Student: The target is a GIY-YIG domain-containing protein, with this sequence: MKTYYVYILTNKNKTVLYVGVTNNLQRRLSEHVSHADHINAFTKRYNCHHLIYFEEHDDVNLAIEREKKLKGWRREKKNILISEFNPEWKFLESEFFV

The starting minibinder is: QESFEELLRKAIPRLKEIIETSKDEEKRKDAKETYEIFSRMLARGAKESGYNGYEALFFKRLINGSEEELKEKLKIYLSLQ

Co-folded model of the target and the binder:
Amino acid sequence: MKTYYVYILTNKNKTVLYVGVTNNLQRRLSEHVSHADHINAFTKRYNCHHLIYFEEHDDVNLAIEREKKLKGWRREKKNILISEFNPEWKFLESEFFV
Amino acid sequence: QESFEELLRKAIPRLKEIIETSKDEEKRKDAKETYEIFSRMLARGAKESGYNGYEALFFKRLINGSEEELKEKLKIYLSLQ
């Protein structure tokens, strides 16, 4: 069984959001931090690599559909989702680099 | 620990209790709408096995939370659908 992650990143000042999907969140987070060549130019330009939300799916098609849905949401709706999951808007990536 | 489907199946009796016993008409209406959403998830075969996402947290709130807290949480859940 494979796990797929839909996740949201932000920058240090929490002014921008990036929605992504991956089958290996730990590796993807380190690729964002290191500005790997294949990583999205927007996240590189704005240092948008702090994890503030993630959810798991066991079906790749459901994960992709969810990513598309979240990308289409207005900022205030994303804020509601994040605040319900992570009320303090803590940066969560350290939980994956142990 | 508990799968998405296990949490979903545990949450349904809480919704039925609200529908049948709450004196708050808006809360009953929101619980009925949520129940219909959960029924469709089960009919499709809920395949997600996970935790740490918002929906899993919402299911746990339904299972374990007080009825006083659930009115706002039902509204929030429906607004994210």
């Amino acid at each position: 069984m494979k796990t797929y992650y839909v996740y949201i990143l932000t920058n240090k000042n929490k002014t921008v959001l990036y929605v992504g999907v991956t089958n290996n969140l730990q590796r993807r987070l380190s690729e964002h931090v290191s500005h790997a060549d294949h990583i999205n130019a927007f996240t590189k330009r704005y240092n948008c690599h702090h994890l503030i939300y993630f959810e798991e799916h066991d079906d790749v098609n459901l994960a992709i559909e969810r990513e598309k849905k979240l990308k289409g949401w207005r900022r205030e709706k994303k804020n509601i989702l994040i605040s319900e999951f992570n009320p303090e808007w803590k940066f969560l990536e350290s939980e994956f680099f142990v | 620990q508990e799968s998405f489907e296990e949490l979903l199946r545990k949450a349904i009796p809480r919704l039925k209790e609200i529908i049948e016993t709450s004196k708050d008409e808006e809360k009953r209406k929101d619980a009925k709408e949520t129940y219909e959403i959960f029924s469709r998830m089960l009919a499709r075969g809920a395949k997600e096995s996970g935790y740490n996402g918002y929906e899993a947290l919402f299911f746990k709130r339904l299972i374990n939370g007080s009825e006083e807290e659930l009115k706002e949480k039902l509204k929030i859940y429906l607004s994210l659908q």

All structures and changes in binding here come from prediction, not measurement. What do the binder replacements G53Y, S79D and Q81F do together?

Tutor: They are expected to hurt binding badly. The original residues only graze the target, and the mutant cannot be placed on it reliably, so the contacts don't reveal which replacement is responsible.

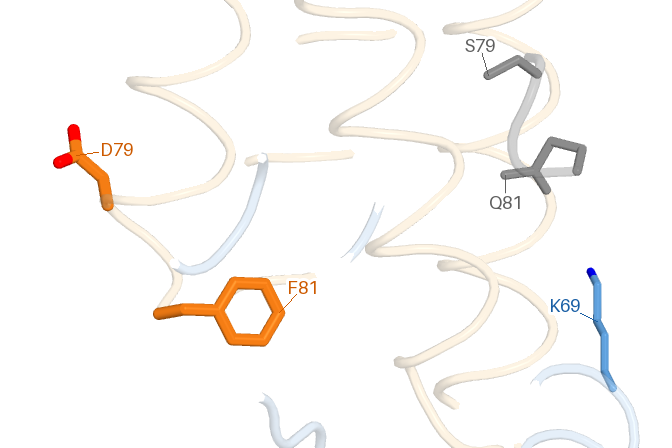
Binder replacements Q81F and S79D are overlaid on the earlier pose with target K69, old side chains in gray, new ones in orange and the target in blue. Only one of the repeated predictions is pictured each time, with dashes for its possible hydrogen bonds; a bond that most other predictions lack is treated as absent in the text.

Student: What about G53P alone?

Tutor: Predicted binding is much weaker. Proline rests against target F54 and F85, which glycine only brushes, but neighboring binder Y54 loses its backbone hydrogen bond to target Y53. The rigid ring may distort the loop leading into the binder's third helix.

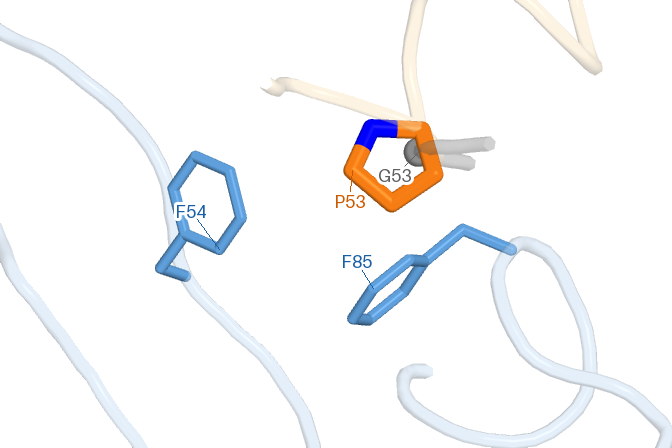
Binder replacement G53P is shown with target F54 and F85.

Student: How does the mutant with G50V, N52H and L57Y fare?

Tutor: It is strongly disfavored by the calculation. In the loop, valine merely skims target H57, while histidine lies against target E55. In helix 3, position 57 loses its hydrophobic contact with target F85, and binder R61 loses its hydrogen bond to the backbone of target E84. Those losses may outweigh the new contact.

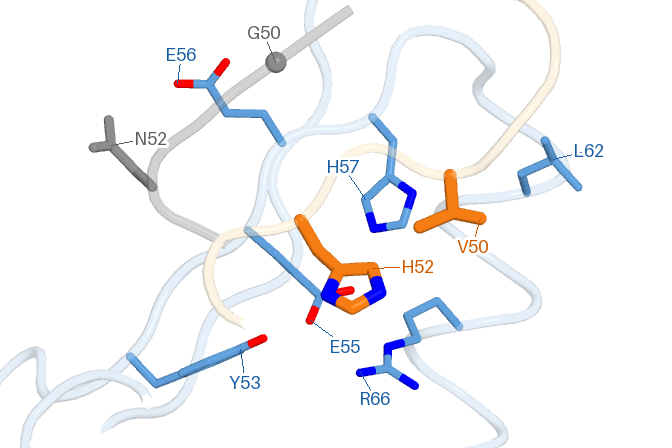
Binder replacements N52H and G50V appear with target E55, E56 and H57.

Student: And L57R, I76R and L80D?

Tutor: These are predicted to diminish binding sharply, leaving no dependable bound structure. Originally, binder L57 meets target F85, I76 leans on target E84, and L80 nestles among target W73, K77, I80 and L81. Charged side chains probably suit these largely nonpolar contacts poorly.

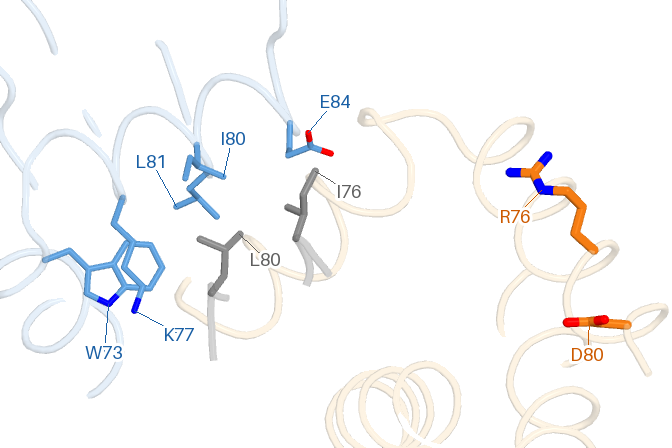
Binder replacements L80D and I76R are overlaid near target W73, K77, I80, L81 and E84.

Student: What happens with K47V, Y51F and R61S?

Tutor: Binding is expected to suffer greatly. Binder position 47 stays at the fringe, near target D58, and F51 gains a backbone hydrogen bond with target E56. But the short serine loses both the salt bridge and the hydrogen bond that R61 makes to target E84, a plausible part of the cost.

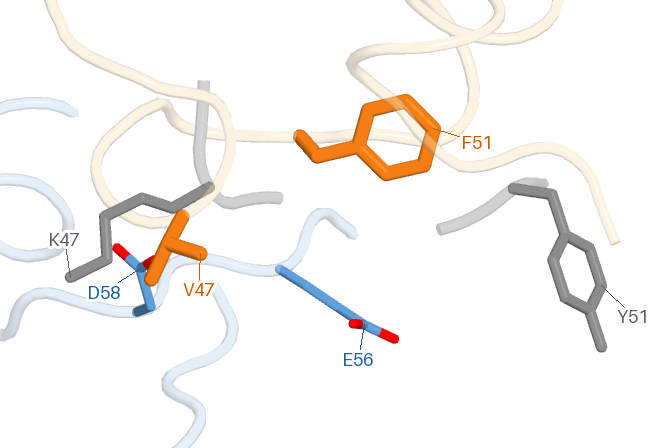
Binder replacements Y51F and K47V are shown with target E56 and D58.

Student: What about S49N, L57F and L80R?

Tutor: The calculation heavily disfavors them and finds no trustworthy placement. Binder S49 hardly engages the target, but both leucines make hydrophobic contacts. Bringing arginine near target K77 and its nonpolar neighbors could be costly, though this mutant doesn't isolate that effect.

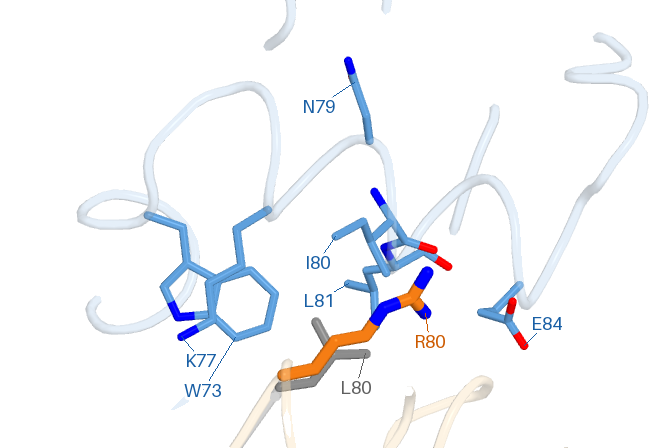
Binder replacement L80R is overlaid near target W73, K77, I80 and L81.

Student: What does G53I do?

Tutor: It is predicted to diminish binding greatly. Isoleucine presses against target E55 and F85, but binder Y54 loses both its hydrogen bond and its packing with target Y53. The branched side chain seems to gain contact at its neighbor's expense.

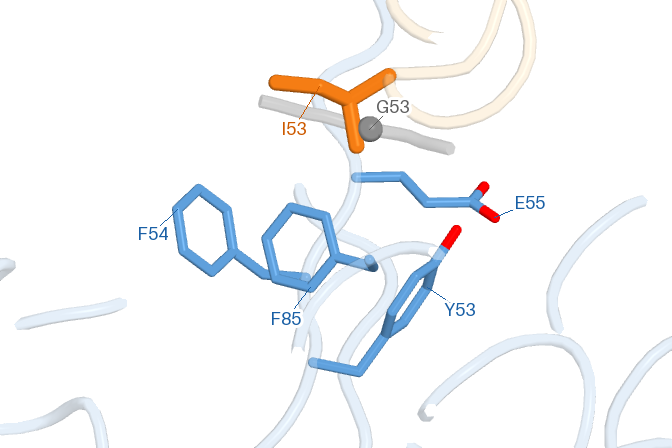
Binder replacement G53I appears with target Y53, F54, E55 and F85.

Student: And Y51H, Y54K and L57H together?

Tutor: Predicted binding is far weaker, with no reliable complex to inspect. Binder Y51 is peripheral at this stage, but Y54 lies against target Y53, L81 and E84, and L57 against target F85. Putting polar side chains at those two sites probably sacrifices hydrophobic packing.

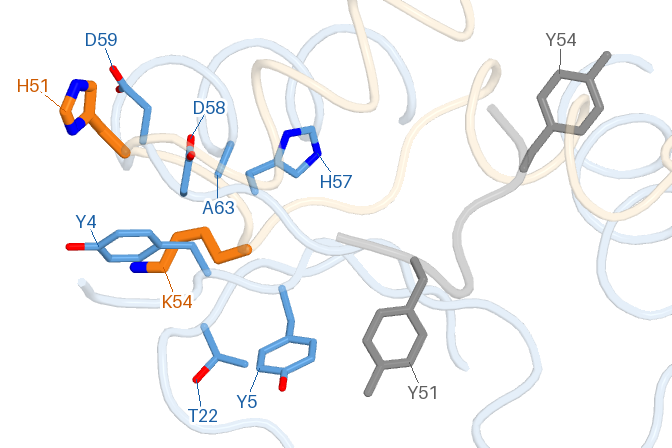
Binder replacements Y54K and Y51H are overlaid on the earlier pose, with target residues including H57, D58 and D59.

Student: How about G53A?

Tutor: It is expected to hurt a great deal. Alanine reaches target F85, and binder N52 gains contact with target E55, yet binder Y54 again lets go of target Y53. Since proline, isoleucine and alanine all break the same hydrogen bond, this spot likely needs glycine's small size or backbone freedom.

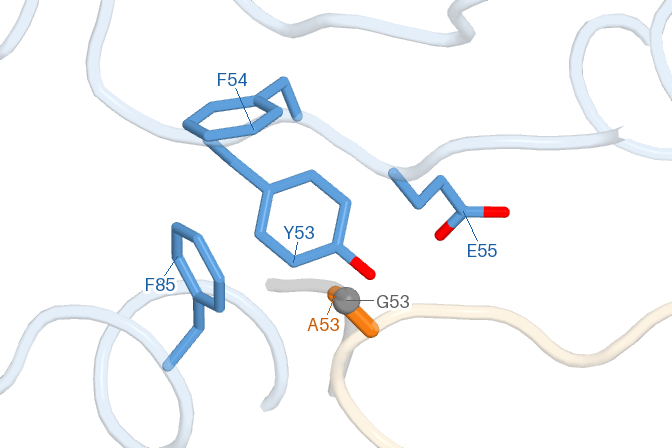
Binder replacement G53A is shown with target Y53, F54, E55 and F85.

Student: What comes of E48S, N52R and A56V?

Tutor: They are predicted to boost binding, and this mutant succeeds the starting sequence as the working design. Where asparagine makes only glancing contact, binder R52 lies against target F54, forms a backbone hydrogen bond with target E56 and makes a salt bridge to target E95. Its length and positive charge appear to suit this aromatic and acidic patch. Binder position 48 stays marginal and 56 has no lasting target contact, but either could still contribute.

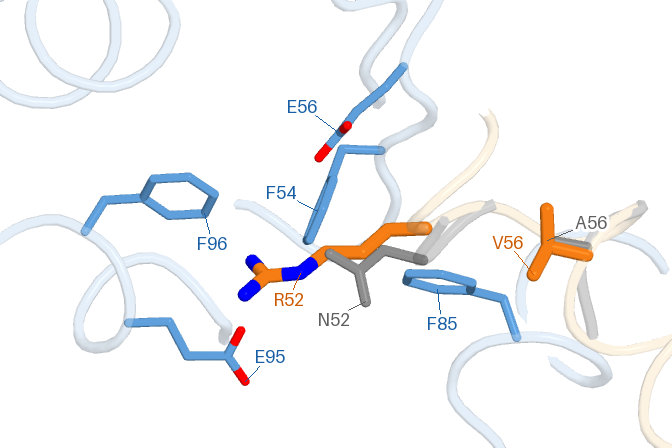
Binder replacements N52R and A56V appear with target F54, E56, F85, E95 and F96.

Student: From there, what do R52V, G53N and I76V do?

Tutor: They make predicted binding much weaker than the working design's. The arginine's contacts vanish, and binder Y54 detaches from target Y53, echoing the single replacements of G53. Binder V76 still touches target E84, so the loop changes look the likelier cause.

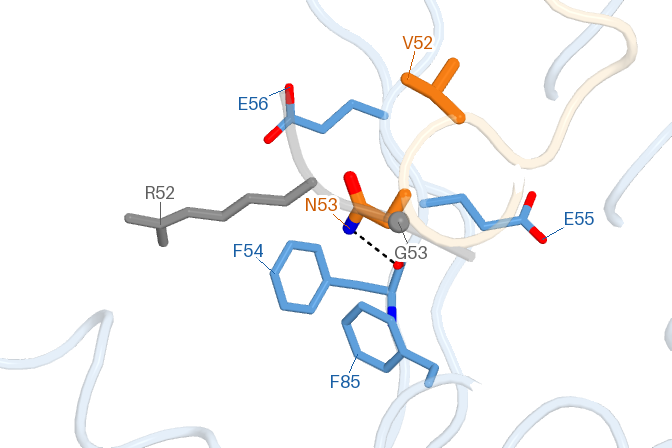
Binder replacements R52V and G53N are shown with target F54, E55, E56 and F85.

Student: And G50A?

Tutor: It is favored by the calculation and joins the working design. Glycine only brushes target E56, whereas alanine sits against target H57 and makes a backbone hydrogen bond to it. Next door, binder S49 gains hydrogen bonds to target H57 and D58, although binder Q81 loses one to target K69. The methyl group may steady the loop against the end of the target's strand.

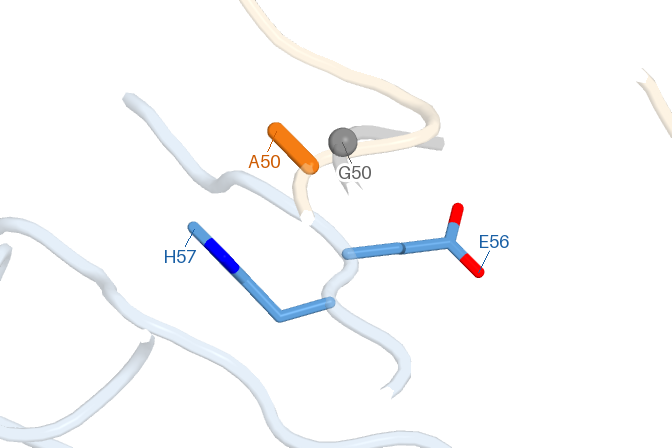
Binder replacement G50A appears with target E56 and H57.

Student: What is the effect of L80W?

Tutor: It is expected to hurt severely, and no convincing bound arrangement emerges. Leucine fits among target W73, K77, I80 and L81. Tryptophan is also hydrophobic but much bulkier, which suggests that size and shape matter here.

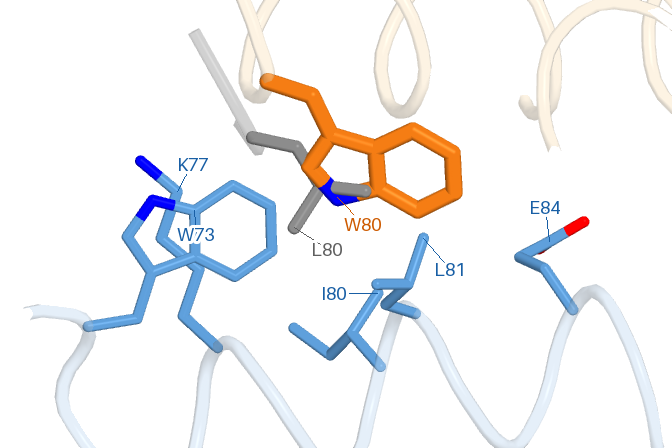
Binder replacement L80W is shown with target W73, K77, I80, L81 and E84.

Student: What about S49K, E55Q and I76V?

Tutor: That mutant is strongly disfavored. Lysine keeps contact with target D58 but lacks serine's hydrogen bonds to target H57 and D59. Binder A50 also leaves target H57, and binder Y51 loses a hydrogen bond to target T3, though Q81 regains its bond to target K69. Binder position 55 loses only a faint contact and V76 still meets target E84, so a disturbed loop is the more plausible explanation.

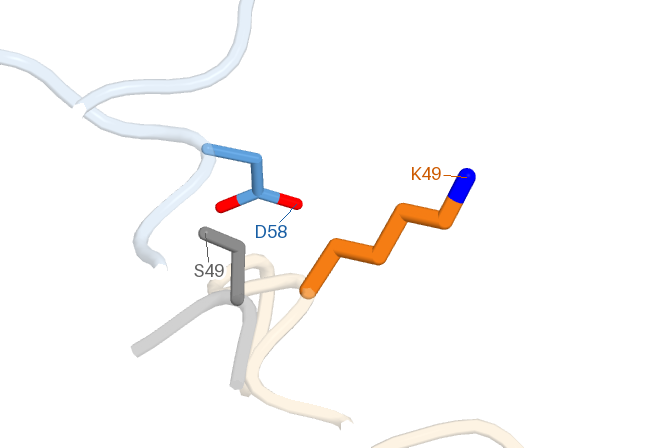
Binder replacement S49K appears with target D58.

Student: How does R61E fare?

Tutor: Predicted binding is weaker. The salt bridge and hydrogen bond to target E84 disappear, as one would expect when a positive partner turns negative. Binder Y51 also loses packing with target T3, and renewed contact between binder L57 and target F85 apparently doesn't compensate.

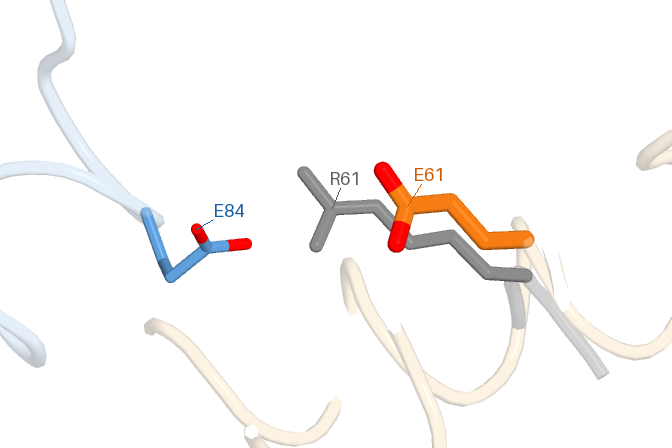
Binder replacement R61E is shown with target E84.

Student: And S48P, L80N and Q81Y?

Tutor: They are predicted to diminish binding steeply, with no credible placement on the target. Binder S48 and Q81 are peripheral, so putting polar asparagine in L80's hydrophobic niche is a natural suspect, though proline could also reshape the loop.

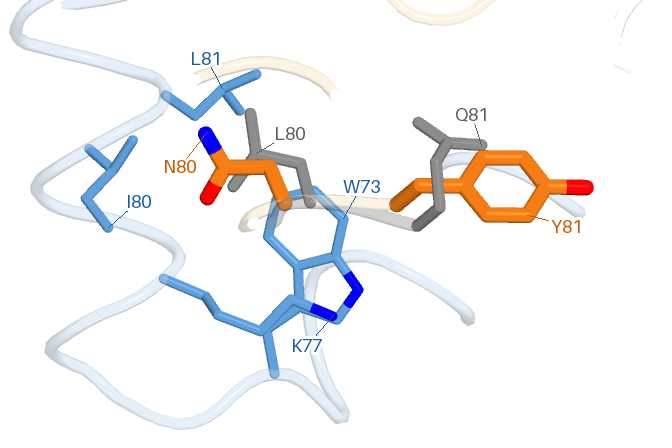
Binder replacements L80N and Q81Y are overlaid near target W73, K77, I80 and L81.

Student: Which design comes out best overall?

Tutor: The working design carrying E48S, G50A, N52R and A56V, whose predicted binding is stronger than the start's and whose interface is modelled with confidence: QESFEELLRKAIPRLKEIIETSKDEEKRKDAKETYEIFSRMLARGAKSSAYRGYEVLFFKRLINGSEEELKEKLKIYLSLQ

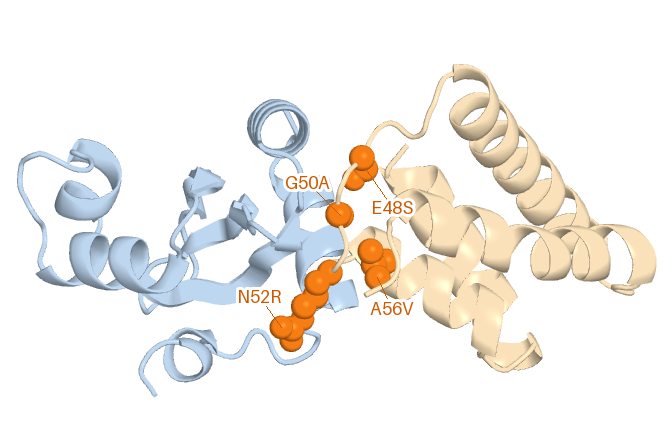
The final complex shows the target in pale blue and the binder in pale orange, with side chains that differ from the start as orange spheres.

Student: So what does this target want from a binder?

Tutor: The predictions favor a loop that hydrogen-bonds along target E56 through D59. That loop has small residues at binder S49 and A50, then Y51 reaching target M1 and T3, and a long, positive R52, whose salt bridge in the final model is with target E56 instead of E95. They favor glycine at binder 53, apparently so that aromatic Y54 can hold target Y53 and L81.

Around target E84, the preferred design has positive binder R61 and K73 plus nonpolar I76, though K73 is never varied and I76 never alone. Binder L80 supplies a medium-sized hydrophobic side chain beside target W73, I80 and L81.

The calculations argue against replacing binder G53, reversing the charge at 61 or putting tryptophan at 80. Less directly, the combined mutants warn against polar or charged residues at 80, lysine at 49 or 54, and replacing L57.